Refining a minibinder against an anti-sigma factor antagonist

Our target is an anti-sigma factor antagonist from Acidobacteriota. The site is a mostly helical surface, where nonpolar side chains and an exposed glycine lie among serines, threonines and a few positively charged residues.

Here is the target sequence: MNDPQPLKLEIDVDPDGAIVRCRGKLTSVASGTFHTEVKRLIPQTARITIDLTDVTFMDSMGLGTIATLYVSAKTAGCQLQLINLSPRVRELFSVTHLLSLFEPCGESNIPIP

The binder has 63 residues, forming two helices joined by a loop, and it starts as: SERARRLREILREAAEIFERILELERRLGGEEAMSPEELERLAEYMRERIREVREALRRAERQ

Predicted complex (target, then binder):
Amino acid sequence: MNDPQPLKLEIDVDPDGAIVRCRGKLTSVASGTFHTEVKRLIPQTARITIDLTDVTFMDSMGLGTIATLYVSAKTAGCQLQLINLSPRVRELFSVTHLLSLFEPCGESNIPIP
Amino acid sequence: SERARRLREILREAAEIFERILELERRLGGEEAMSPEELERLAEYMRERIREVREALRRAERQ
Repeated sequence: MNDPQPLKLEIDVDPDGAIVRCRGKLTSVASGTFHTEVKRLIPQTARITIDLTDVTFMDSMGLGTIATLYVSAKTAGCQLQLINLSPRVRELFSVTHLLSLFEPCGESNIPIP
Repeated sequence: SERARRLREILREAAEIFERILELERRLGGEEAMSPEELERLAEYMRERIREVREALRRAERQ
């Protein structure tokens, strides 16, 4: 039986880097596919931007998966950043004090209230 | 070496990040957050990342 896929990814690569547009829920069901797809981009570009505009829910597994990708990217010299966090997702990063890890230095693509 | 120094900092940062995520999980109240199976899978992802950085560090320290 094929489980419904709760997260959809649209990936665009351009001269400035890669953008991963996410829609749905970033939880344990989606984490493996999300991890695989983003990790594959790390050796291909100097910057990966994850667009969370349409991510409606994230739990600790989703947060942890993004954190493991941050470590992989930094080890390879690839910048990983997040943009367009929903209020719920932003709260998770805020209460764990992880939000600053993903902000561009001084020029943010992530709206900060 | 410079590479080993950078990898040591990455390893330290990773440990701090993962600790913060586990603390969030404890505040979410166990059963209302992640199942034991999901938590174990997250822990395995984290251990694998730490192992990879440690292996890279060992190579850098030999050079």

Every structure and binding change we discuss is a computational prediction, not an experimental observation. Each round makes one or more substitutions in the running best, which at first is the starting design.

Round one brings I17L and R20E to the binder's first helix and L42I to its second. Where these are made, predicted affinity falls steeply. Beforehand, I17 rests against the target's Y70, L98 and L101, R20 grazes the target around H97, and L42 covers target M61 and G64. The variant cannot be placed reliably, so we have no new contacts to read. Exchanging leucine and isoleucine moves a branch point, and R20E reverses a charge. Any of these could be responsible, and we keep none.

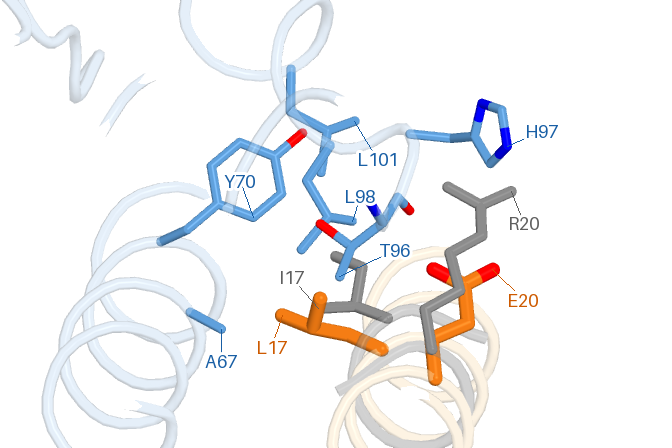
I17L and R20E are laid onto the earlier pose, with old side chains gray, new ones orange, and target residues, including Y70, H97 and L98, blue. The close-ups each come from a single predicted structure, whose polar contacts are dashed; only those that persist from model to model count as bonds in the text.

Round two tries M46R in the second helix, which is predicted to strongly disfavor complex formation. The methionine only brushes the target's G64 and T68, and with arginine no dependable arrangement emerges. A charge may be hard to accommodate beside the interface, though such light contacts do little to explain the loss. Methionine stays.

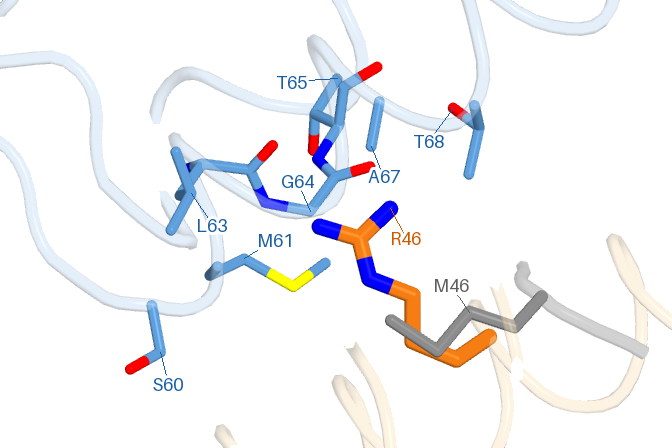
M46R is overlaid on the earlier pose, near target G64, T65 and T68.

In round three, the prediction is that I17Y, E25Y and L42I make the binder bind far worse. Its position on the target becomes uncertain. The nonpolar contacts of I17 and L42 are again at stake, along with the hydrogen bond from E25 to target S60. Tyrosine may be too bulky for the patch I17 occupies, but L42I also appears in round one, so the blame remains open. All three are dropped.

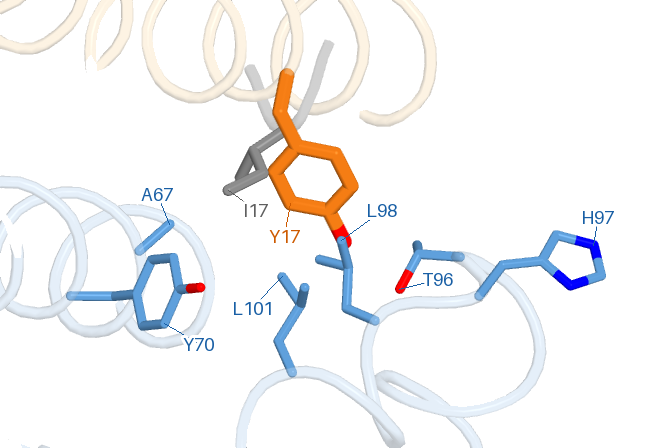
I17Y is set onto the earlier pose among target Y70, L98 and L101.

Round four pairs L7W with I10H, early in the first helix, and computed affinity drops sharply. L7 originally skims the target's T75, while I10 lies against target K74, whose long hydrocarbon stem can serve as a nonpolar surface. A more polar histidine may suit that stem poorly, or tryptophan may crowd its surroundings. Without a trustworthy pose we cannot say, and the starting design stands.

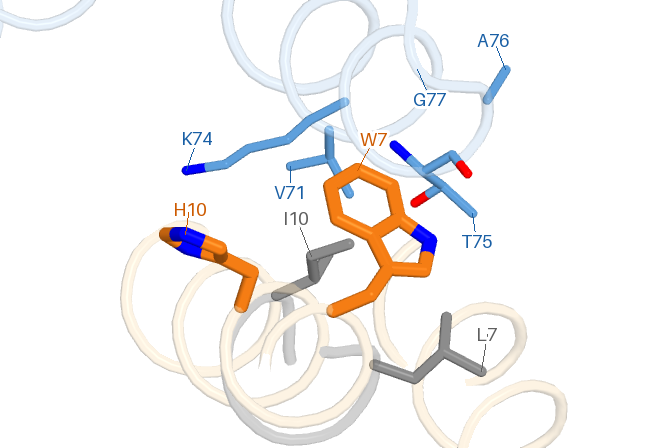
L7W and I10H are placed on the earlier pose beside target V71, K74 and T75.

Round five tests E38S in the second helix, which is expected to leave complex formation essentially unaffected. The glutamate leans on the target's S28 and hydrogen bonds to it. Serine gives up the packing but keeps the bond, suggesting that a short polar side chain is enough here. The running best is unchanged.

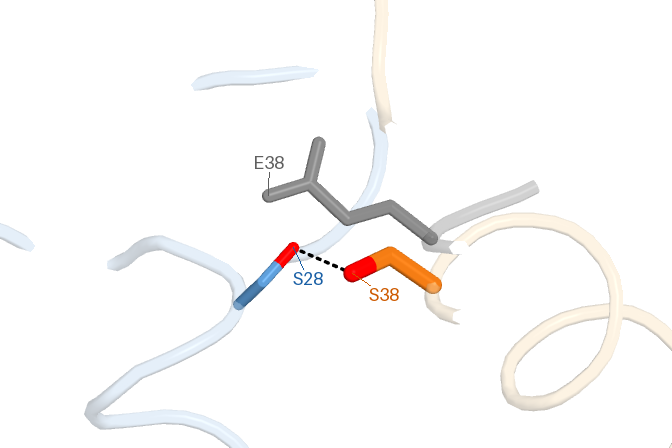
E38S is shown with target S28.

In round six, R6K makes the modelled binder bind about the same. The arginine, near the start of the first helix, hydrogen bonds to the backbone of target K74, whereas lysine finds no lasting partner. That peripheral bond seems to be worth little, perhaps because water can replace it. We continue with arginine.

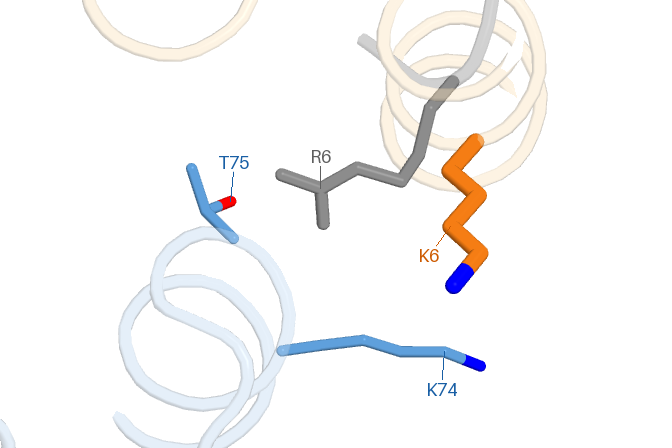
R6K is shown near target K74 and T75.

Round seven puts E38R and Y45R into the second helix, and predicted affinity plunges. Before the change, E38 bonds to target S28, and Y45 lightly meets target G32, M61 and T68. Afterwards there is no convincing pose. Two more arginines near the binder's own R41 and R49 may concentrate too much positive charge, although we cannot separate their effects. Neither is retained.

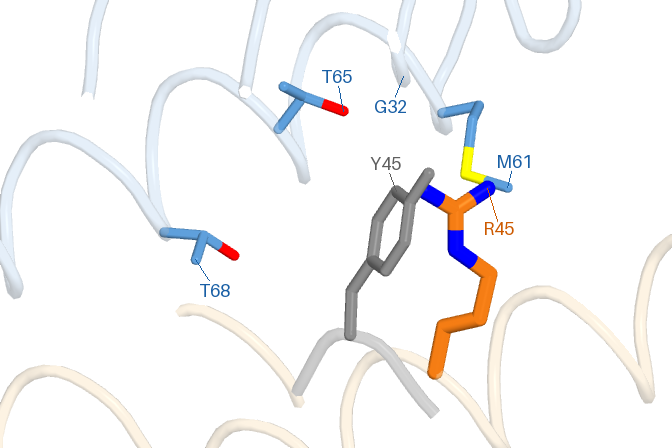
Y45R appears with target G32, M61, T65 and T68.

Round eight makes E25G, near the end of the first helix, and this is predicted to favor complex formation. The glutamate's hydrogen bond to target S60 gives way to one from the glycine backbone. Elsewhere, binder I21, L24 and E32 gain contact with target T96, V95 and F57, respectively, while I17 leaves target Y70 and R49 loses its bond to target S72. Removing the side chain plausibly lets this end of the binder settle closer. This design becomes the running best.

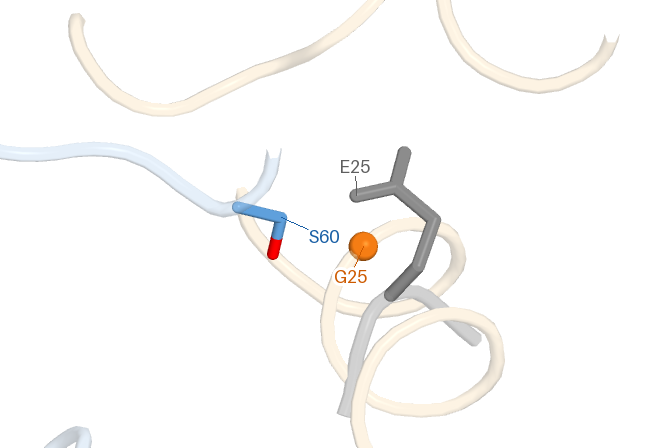
E25G is shown with target S60.

Round nine combines I21V and R49A, one in each helix, and the binder is computed to bind far better. I21 spans target L63, G64, T96 and L98, while the smaller valine keeps just G64. R49 lies against target T68, with its positive charge close to that of target K39. Alanine removes this pairing and meets target V71 instead.

Binder I17 also regains target Y70, V53 reaches target T75, and E32 forms a backbone hydrogen bond to target S60. In exchange, G25 loses its bond to that serine, and R20 and L24 release target H97 and V95. Relief of repulsion and an easier fit are reasonable explanations, but neither substitution is tested alone. Both carry forward.

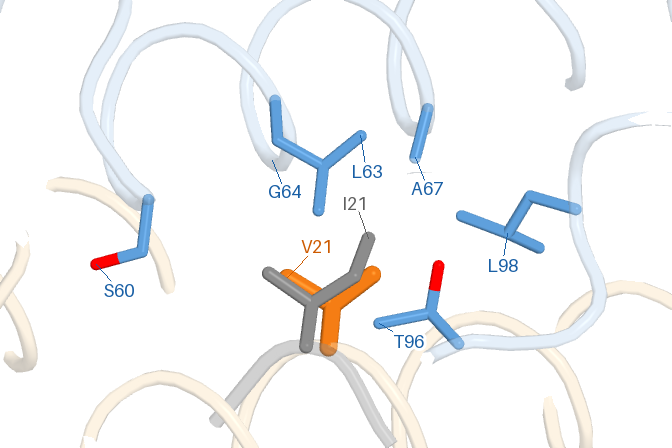
I21V is shown among target L63, G64, T96 and L98.

Round ten applies M46R to this new running best, and predicted affinity declines. Methionine and arginine each make only glancing contact with target T68, so the contacts leave the result unexplained. The cost could lie in the packing between the binder's own helices. We keep methionine.

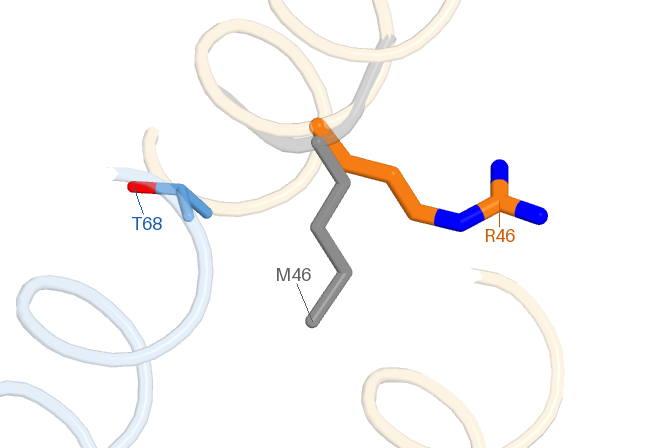
M46R is shown beside target T68.

Round eleven introduces V53A, late in the second helix, with no appreciable effect expected on complex formation. Valine sits against target T75, which alanine scarcely reaches. Meanwhile, binder L7 picks up that threonine and R20 returns to target H97, possibly making up the difference. Valine remains in the running best.

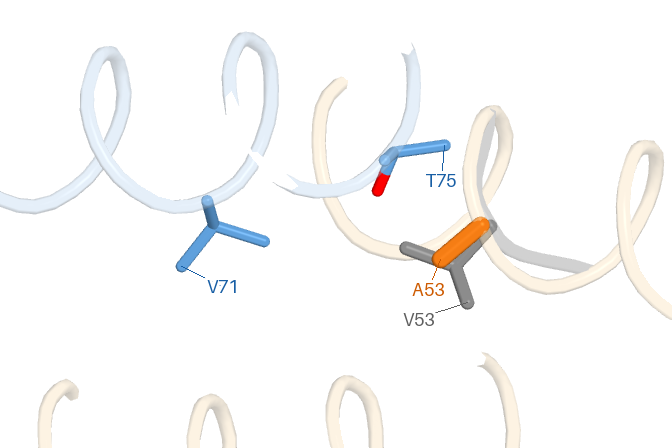
V53A appears with target V71 and T75.

Round twelve joins A33G in the loop with E38S and A43R in the second helix, and the prediction is better binding. Binder position 33 stays at the fringe of target S60, now also brushing D59, and position 43 has no stable target contact before or after. The serine preserves the hydrogen bond to target S28, adds contact with target M61, and removes a negative charge near target D59. Binder R20 and Y45 also settle against target H97 and T65.

Charge relief is a tempting explanation, but remember that E38S alone is neutral in the starting design. The benefit may depend on the intervening changes or on its companions, such as a more flexible loop. All three enter the running best.

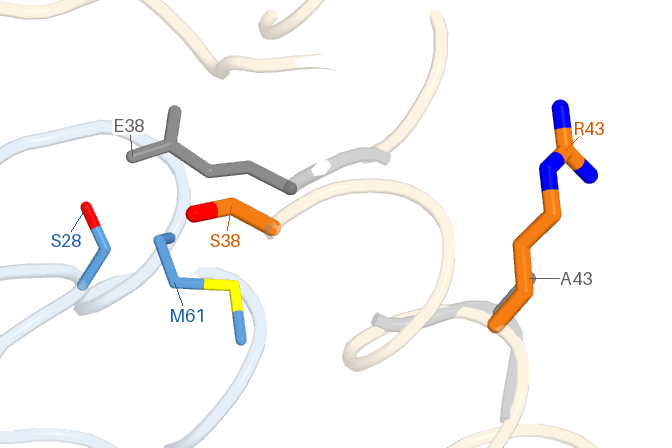
E38S and A43R are shown with target S28 and M61.

Round thirteen makes M46R in this background, and modelled affinity falls. Once more, either side chain merely grazes target T68, which offers no explanation. Still, a loss in three backgrounds suggests that arginine itself is poorly suited to the position, and it is set aside.

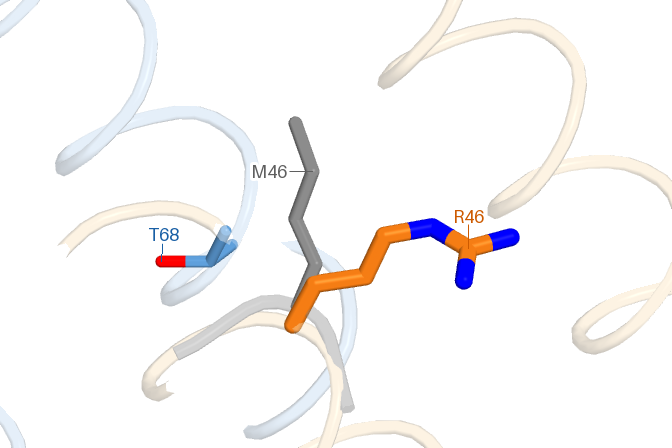
M46R appears next to target T68.

Round fourteen tests L42F, which is computed to disfavor complex formation. Leucine covers target M61 and G64, whereas phenylalanine meets target S60 and M61, and the whole binder shifts. Binder V21 moves from target G64 to L63, and L24 and M34 gain target V95 and D59. However, E13 loses its hydrogen bond to target Y70, and E32 leaves target F57. The penalty may come from this rearrangement more than from the ring itself. Leucine stays.

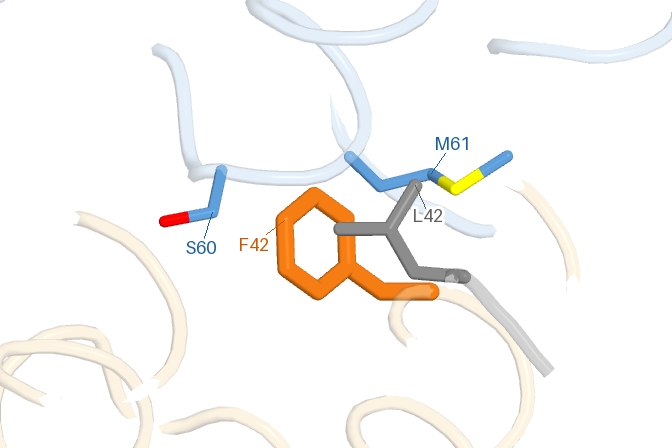
L42F is shown with target S60 and M61, with the old binder laid onto the new pose.

In round fifteen, V21T, L42F and R47D together leave predicted binding about where it is. This time phenylalanine keeps target M61 and G64 and extends to T68, so the ring can fit. Threonine, shaped like valine but polar, trades target G64 for L63, and binder position 47 has no steady partner either way. Binder L24 gains target S60 and L63, and M34 adds a backbone hydrogen bond to that serine. The added contacts bring no net advantage, and the running best holds.

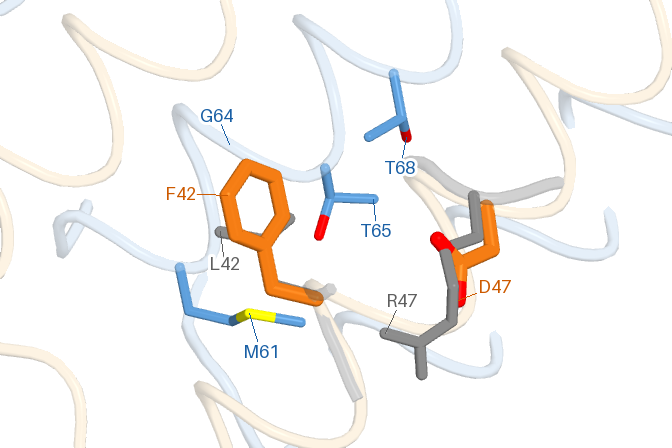
L42F and R47D appear with target M61, G64, T65 and T68.

Round sixteen makes L28M in the binder's loop and Y45D in its second helix, and expected affinity goes down. Methionine engages target L92 more fully than leucine does, and binder L24 gains target S60. But where tyrosine spreads across target H35, M61, T65 and T68, aspartate retains only H35 and T68. Binder R20 and S38 also lose their packing against target H97 and M61. Replacing a broad ring with a small charged group is the likelier cause, though it is not isolated. Both are discarded.

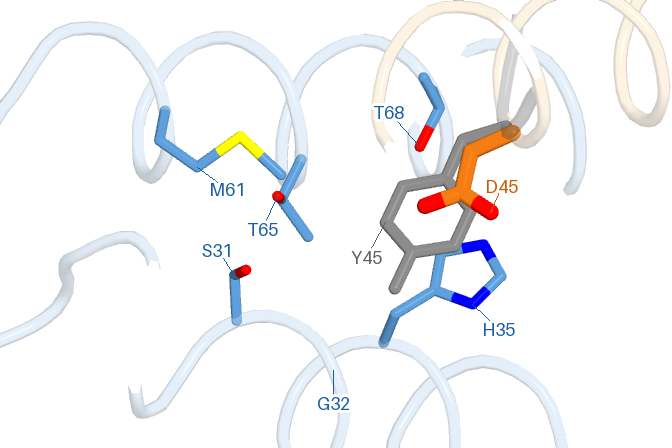
Y45D is shown among target H35, M61, T65 and T68.

Round seventeen pairs L42F with V53A, and complex formation is predicted to be largely unaffected. Phenylalanine again adds target T68 to the leucine's partners, M61 and G64, while alanine loosens the contact with target T75. Trimming the valine might help the helix accommodate the ring, but that is conjecture. We adopt neither.

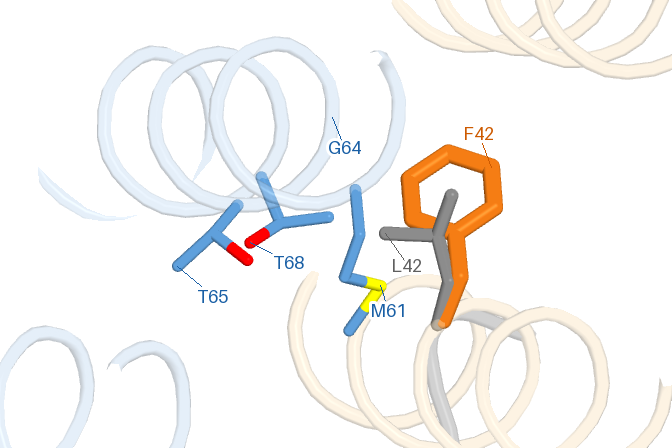
L42F appears against target M61, G64, T65 and T68.

In round eighteen, I17W, S38N and A49L make the binder bind far worse, according to the prediction. Each enlarges a side chain. Tryptophan keeps target L98 and L101 but exchanges Y70 for A67 and V71. Leucine adds target T68 and S72 to the alanine's contact with V71, and asparagine loses the serine's bond to target S28. Meanwhile, binder F18 comes away from target T68 and V71, and E13 loses its bond to target Y70. The larger residues seem to displace well-seated neighbors, though their individual shares are unknown. None is kept.

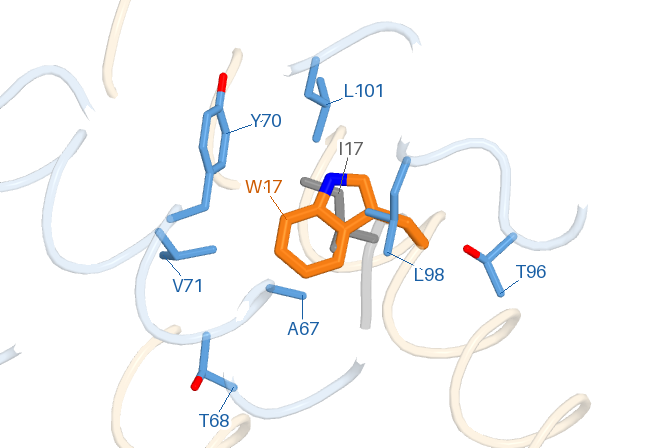
I17W is shown among target A67, Y70, V71, L98 and L101.

The overall best is therefore the design from round twelve, carrying I21V, E25G, A33G, E38S, A43R and R49A. It is predicted to bind far better than the start, with a confidently modelled interface.

Its sequence is: SERARRLREILREAAEIFERVLELGRRLGGEEGMSPESLERLREYMREAIREVREALRRAERQ

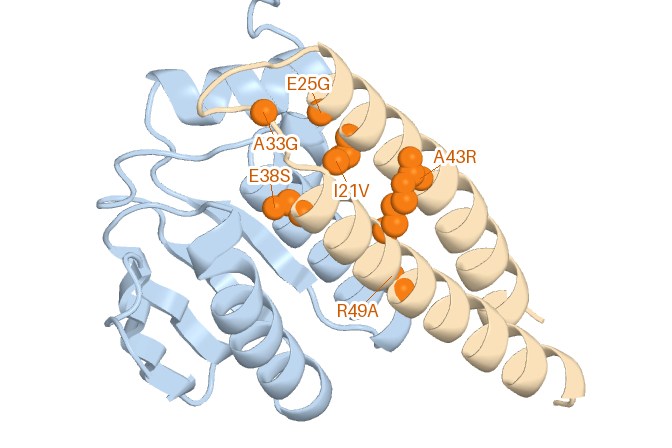
The whole final complex shows the target in pale blue and the binder in pale orange, with side chains that differ from the start as orange spheres.

So what does this target want? The predictions favor a closely fitted nonpolar center. From the binder's first helix, A14 and F18 cover the target around A67, T68 and V71, I17 meets target Y70, L98 and L101, and V21 lies over target G64. From the second, L42 covers target M61 and G64, and the ring of Y45 spans target H35, M61, T65 and T68.

Around that center, they favor complementary polar groups: binder E13 with target Y70 and K74, E32 with target S60 and R88, S38 and R41 with target S28, and E48 and E52 with target K39. They also favor small residues at binder positions 21, 25, 38 and 49, although only glycine at 25 shows a benefit on its own.

The predictions argue against arginine at binder position 46 and offer no gain for phenylalanine at 42. More tentatively, since the evidence comes from combined substitutions, they discourage replacing binder I17, putting a charge in place of Y45, or setting like charges near target K39 and D59. On this surface, the modelled gains come mostly with shorter side chains at the interface, and extra contacts alone do not ensure an improvement.